Researcher: This site mixes greasy side chains with acids, bases and amides along a largely helical surface. How does a small binder cover the nonpolar parts while giving the polar groups partners? The target is a putative LacI-family transcriptional regulator from Flavobacteriaceae, possibly just one domain.

Target sequence: MLSSAVTLKDIARLSGYSVSTVSKALNDMPDINSKTKQNIKLLADAHNYIPNNHAVALRKQKTKMVAVILPSINESFYSCFLHYIEKVARKHNYRIIIFQSFEEDTIEDDCLRSITDGSTDGAFILSSTFRPVYKSYENFPVVHIDRVVSDDMKVLKHYCIDKFEMLLQQINFA

Starting 65-residue minibinder: SKSLFERFLDALDEAEKNPDLFDEARSLYREGMADPGISQAEKREFYANMFPGIDRHWAQVFASQ

This is the structural model for those sequences.
Amino acid sequence: MLSSAVTLKDIARLSGYSVSTVSKALNDMPDINSKTKQNIKLLADAHNYIPNNHAVALRKQKTKMVAVILPSINESFYSCFLHYIEKVARKHNYRIIIFQSFEEDTIEDDCLRSITDGSTDGAFILSSTFRPVYKSYENFPVVHIDRVVSDDMKVLKHYCIDKFEMLLQQINFA
Amino acid sequence: SKSLFERFLDALDEAEKNPDLFDEARSLYREGMADPGISQAEKREFYANMFPGIDRHWAQVFASQ
């Protein structure tokens, strides 16, 4: 009556492939032969395999949300950054959530806890200084943005394109 | 006969001398990341170099303003 569910290891044993191969096939990895993928998928379906619980689901599911933690939306640099970063994010089917720290470390700490509860895939942190608390989040996708002054909107646009790409690759390779 | 990754590293080095050349590094990076023949481990090497490369590039651009 206890756990009778078919596991990934069971599918590997039944198929004759390694657990790694079965996992790659069920996740549609491109480095697995398409006939092999189909056979493994059919075998999994035939045995009512339900994908691994929390670990696999978390790795596959993205919220498609990125946080932006910044001191204040009332400063020109930060509002211009938001303008361009949201345009770039939309091209990647991402939405943004904005948090204002108001230049207070305790508020920033609350923001950091809010973005790492599973609601976002990653974050931009706009700060001119590294704070030791950031080490507690080193395994979460984060790009730090130093405050810069630029009158050239093309410069800022390309900066945001580059910075979003950096964050996106951290998200995809996390 | 340099590999794509070696050409990418060269492009990053040249862009440090002349920021106008950074577009070549971007192009080679995108080519590497899109190449199905390059393993995940190799793609991590592209990413690991591009991350600081972008930071160095923008430090130069903003310093010239």

Modeller: Every structure and effect on binding here is computed, not measured. Initially, binder helix 3 runs along the target from Phe173 to Val148, with support from helix 2. Each trial is compared with the template, the best design so far.

Researcher: Binder Trp58, in helix 3, rests against target Val155, His158 and Tyr159 and hydrogen-bonds to Asp162. What does p.Trp58Tyr do?

Modeller: Predicted affinity increases greatly, and the change enters the template. Tyrosine keeps the Asp162 bond, packs against Tyr159 and Asp162, and adds hydrogen bonds to the backbone of His158 and Tyr159. The binder shifts, bringing its Val61 onto target Val155. A smaller ring bearing a hydroxyl probably suits this partly polar spot.

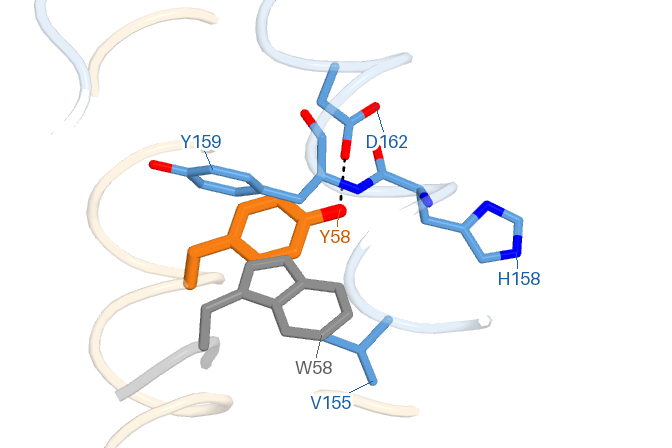
p.Trp58Tyr beside target Val155, His158, Tyr159 and Asp162, with the old side chain gray, the new one orange and target residues blue. Dashes in these pictures mark polar contacts in a single prediction; the text goes by what most predictions agree on, which may be fewer bonds.

Researcher: Binder Tyr47, also in helix 3, lies against target Gln169 and Gln170. How about p.Tyr47Gln?

Modeller: It is predicted to weaken binding sharply. Glutamine touches and hydrogen-bonds to Gln169 but leaves Gln170, and binder Tyr29 loses target Glu165. One hydrogen bond apparently cannot replace the ring's broad surface.

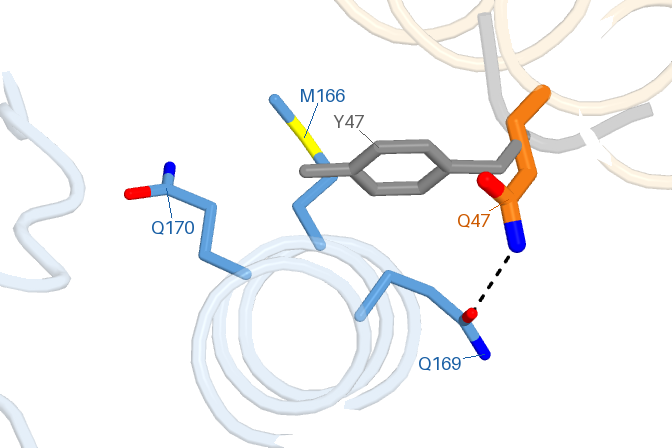
p.Tyr47Gln with target Met166, Gln169 and Gln170.

Researcher: In the template, binder Gln40 of helix 3 touches target Phe173. What about p.Gln40Tyr?

Modeller: That is computed to be unfavorable. Tyrosine also meets Phe173, so the contacts do not explain the loss.

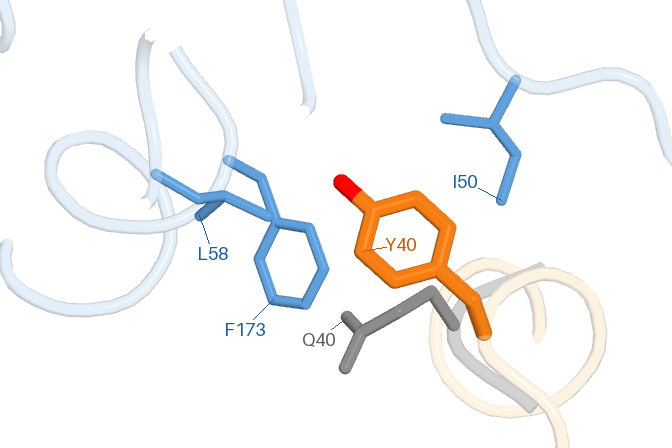
p.Gln40Tyr with target Ile50, Leu58 and Phe173, the old binder overlaid on the new pose.

Researcher: Binder Met33, in helix 2, reaches target Gln169 and Phe173. What follows from p.Met33Ile?

Modeller: Predicted affinity decreases steeply. Isoleucine loses both partners and only grazes Glu165. Its shorter, branched side chain probably lacks methionine's reach.

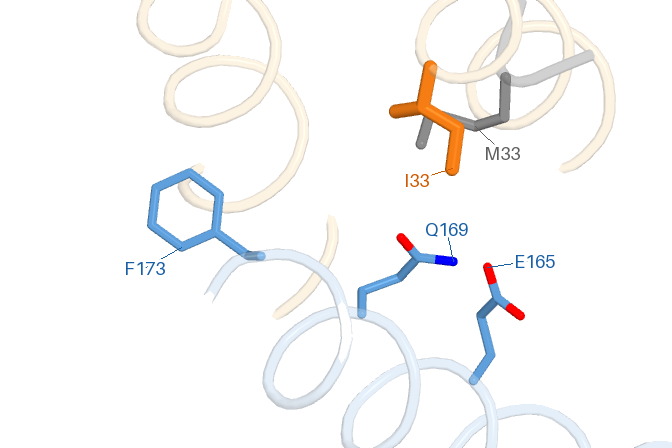
p.Met33Ile with target Glu165, Gln169 and Phe173.

Researcher: Back at binder Gln40, against target Phe173, how does p.Gln40Arg fare?

Modeller: It is predicted to be harmful. Arginine keeps the Phe173 contact and adds a hydrogen bond to the backbone of target Asn172. Both replacements are larger than glutamine, so bulk may be unwelcome, though the contacts give no clear reason.

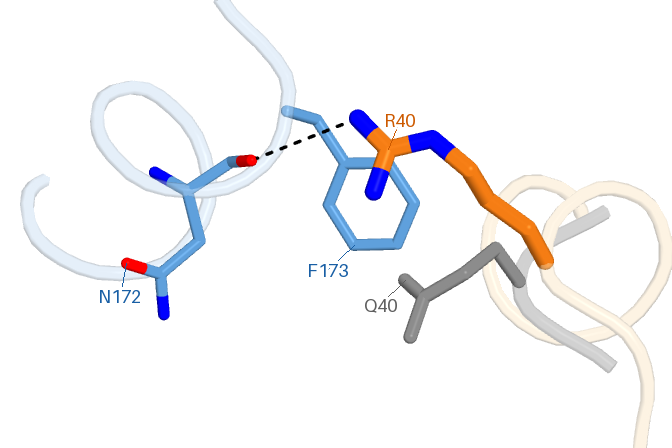
p.Gln40Arg with target Asn172 and Phe173.

Researcher: Binder Lys43, in helix 3, just brushes target Phe173. And p.Lys43Ile?

Modeller: The change is computed to be very unfavorable, and no reliable bound arrangement emerges. So light a contact hardly explains that. Perhaps lysine's flexibility or charge matters to the binder itself.

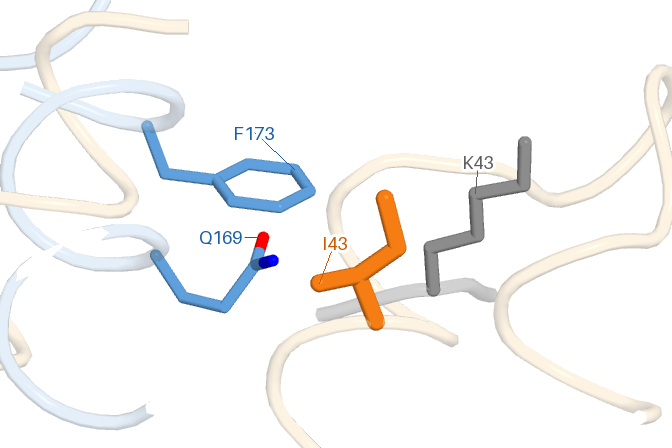
p.Lys43Ile overlaid on the template's pose, with target Gln169 and Phe173.

Researcher: Binder Tyr58 hydrogen-bonds to target His158, Tyr159 and Asp162, and packs against the latter two. What comes of p.Tyr58Leu?

Modeller: Predicted affinity decreases drastically, leaving the binder's placement uncertain. Leucine is hydrophobic but has neither a flat ring nor a hydrogen-bonding group, and this spot likely wants both.

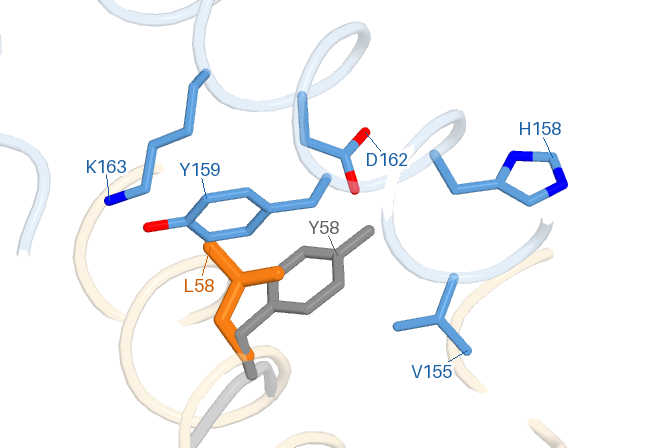
p.Tyr58Leu overlaid on the template's pose, with target Val155, His158, Tyr159, Asp162 and Lys163.

Researcher: Binder Met33 still spans target Gln169 and Phe173. What happens with p.Met33Trp?

Modeller: It is predicted to weaken binding, though less than isoleucine. Tryptophan keeps both partners, and binder Phe51 gains target Val143, but binder Tyr29 comes off target Glu165. The position seems to need reach without rigid bulk.

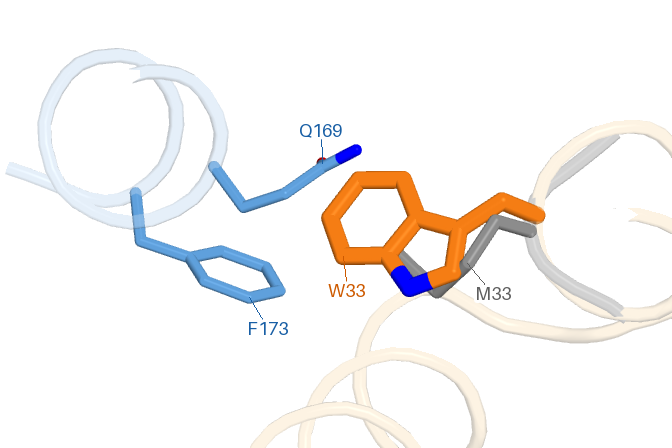
p.Met33Trp with target Gln169 and Phe173, the old binder overlaid on the new pose.

Researcher: Binder Val61, late in helix 3, sits on target Val155. What is the effect of p.Val61Thr?

Modeller: Predicted affinity decreases. Threonine has a similar shape and still touches Val155, but swaps a methyl for a hydroxyl, probably a poorer match for a nonpolar neighbor.

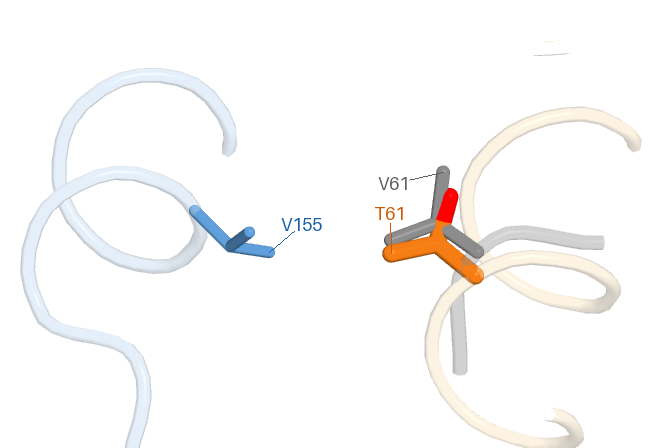
p.Val61Thr with target Val155.

Researcher: Binder Ile54, in helix 3, leans on target Asp162 and Met166. What does p.Ile54Val bring?

Modeller: It is predicted to be helpful and joins Tyr58 in the template. Valine keeps both contacts, while binder Lys43, Phe51 and Tyr58 gain packing against target Phe173, Val143 and His158, respectively. Removing one carbon may let the whole helix settle closer.

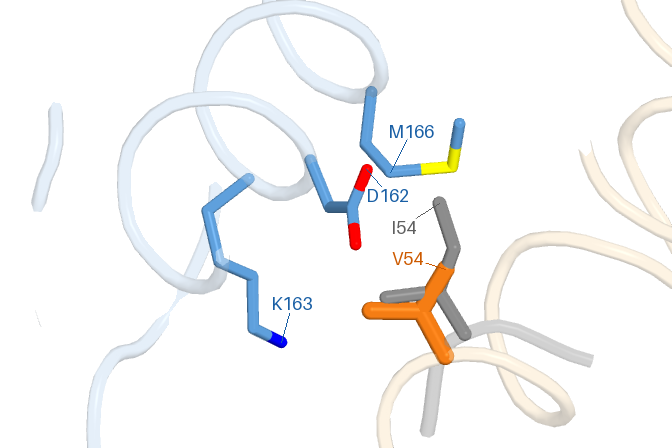
p.Ile54Val with target Asp162, Lys163 and Met166.

Researcher: Binder Arg30, in helix 2, forms a salt bridge with target Glu165. How does p.Arg30Thr compare?

Modeller: That is computed to be strongly unfavorable. Threonine makes no consistent contact and the binder moves. Its Lys43 and Phe51 leave target Phe173 and Val143, and its Tyr47 loses a hydrogen bond to target Gln170. The charge pair probably helps position both helices.

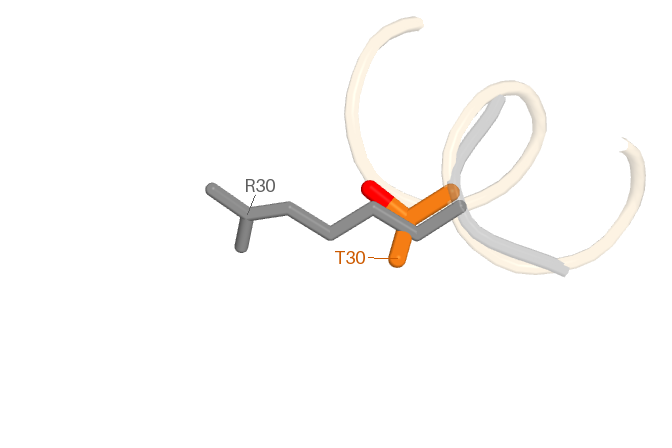
p.Arg30Thr, with the old binder overlaid on the new pose and no target residue near enough to draw.

Researcher: Binder Phe51, in helix 3, contacts target Val143 and Met166. What about p.Phe51Lys?

Modeller: It is predicted to be harmless but no gain, so the template keeps phenylalanine. Lysine retains Met166, plausibly through its hydrocarbon stem, and loses Val143. Binder Met33 also leaves target Phe173, and binder Tyr58 leaves target Val155 and its packing on His158. Why these losses cost so little is unclear.

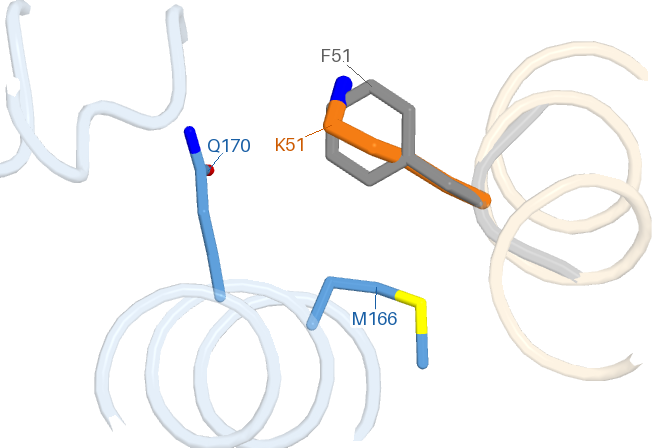
p.Phe51Lys with target Met166 and Gln170, the old binder overlaid on the new pose.

Researcher: Binder Arg26, in helix 2, pairs its charge with target Asp162. Where does p.Arg26Asn lead?

Modeller: It is predicted to weaken binding severely, with no dependable model of the complex. Asparagine is short and neutral, so losing the salt bridge is the likely cause.

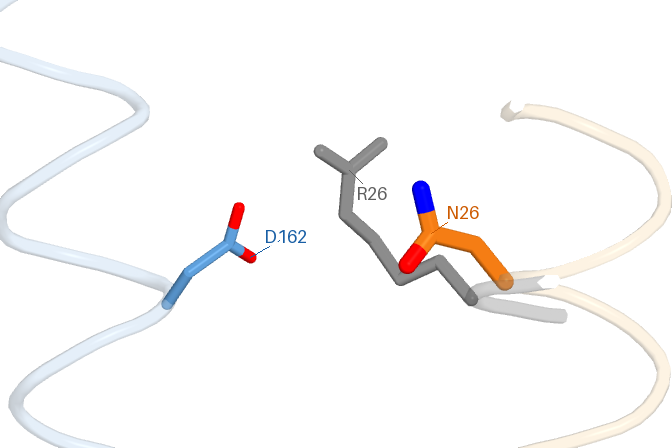
p.Arg26Asn overlaid on the template's pose, with target Asp162.

Researcher: Binder Tyr58 now packs against target Val155, His158, Tyr159 and Asp162, with its hydrogen bonds intact. What does p.Tyr58Gln give?

Modeller: A large decrease in predicted affinity, and no trustworthy placement. Glutamine can hydrogen-bond, but presumably cannot fill the ring's space.

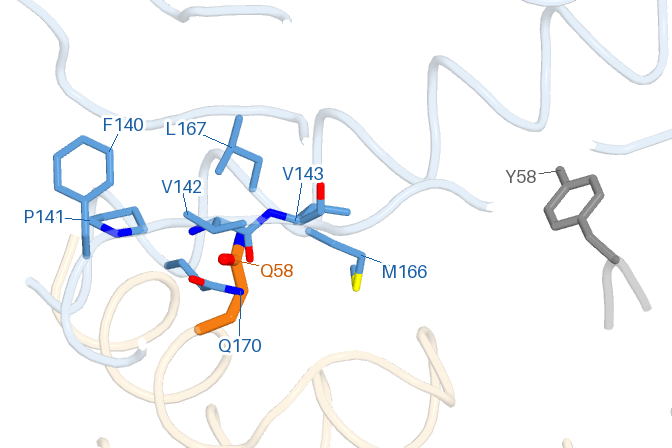
p.Tyr58Gln overlaid on the template's pose, with target residues including Val143, Met166 and Gln170.

Researcher: With those same Tyr58 contacts as the baseline, how about p.Tyr58Arg?

Modeller: It is predicted to be very harmful, again without a credible bound arrangement. Arginine could in principle pair with target Asp162, but charge seems no substitute for an aromatic ring with a polar group, which tyrosine and tryptophan share.

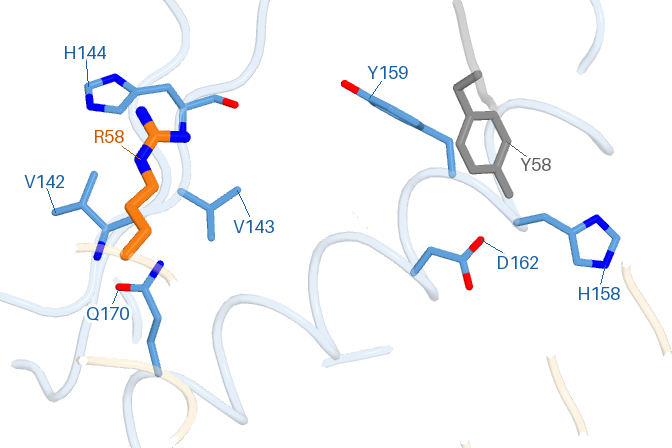
p.Tyr58Arg overlaid on the template's pose, with target residues including His158, Tyr159 and Asp162.

Researcher: Binder Val54 nestles against target Asp162 and Met166. And p.Val54Gln?

Modeller: The change is computed to be highly unfavorable, and the binder finds no convincing position. Glutamine is longer and polar, whereas valine's edge over isoleucine suggests a tight space suited to a small hydrophobic group.

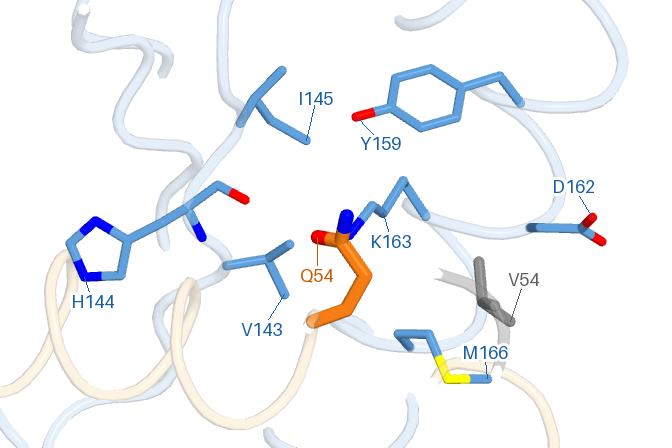
p.Val54Gln overlaid on the template's pose, with target residues including Asp162, Lys163 and Met166.

Researcher: Which design comes out best overall?

Modeller: The one carrying p.Trp58Tyr and p.Ile54Val. Its interface is modelled with confidence, and its predicted affinity is far above that of the start.

Final sequence: SKSLFERFLDALDEAEKNPDLFDEARSLYREGMADPGISQAEKREFYANMFPGVDRHYAQVFASQ

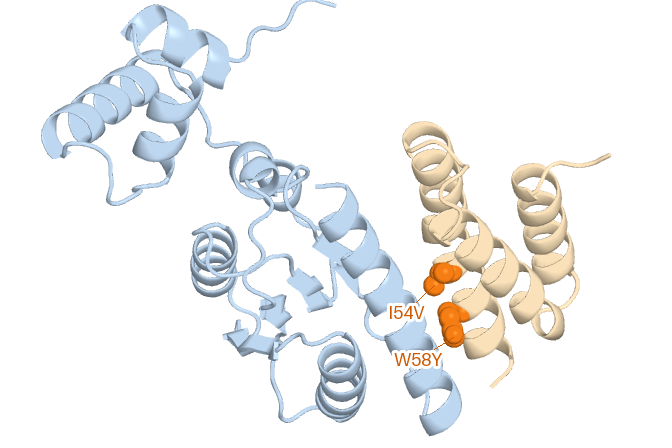
The final complex, with the target pale blue, the binder pale orange and the changed side chains, Val54 and Tyr58, as orange spheres.

Researcher: So what does this target want from a binder?

Modeller: The predictions favor tyrosine at binder position 58, combining packing and hydrogen bonds around target His158, Tyr159 and Asp162. They favor small, nonpolar valines at 54 and 61, against target Met166 and Val155, and long, positive arginines at 26 and 30, opposite target Asp162 and Glu165. Near target Gln169 and Phe173, they prefer a broad tyrosine ring at 47 and flexible methionine at 33, with Gln40 and Lys43 left alone. Position 51 accepts phenylalanine or lysine.

Binder Arg44 on target Phe173, Asp55 paired with target Lys163, and Phe62 around target Val148 and Tyr159 also line the modelled interface, but are untested. The predictions argue against removing the rings at 47 and 58, breaking either arginine salt bridge, putting polar groups at 54 or 61, or adding bulk at 33 or 40.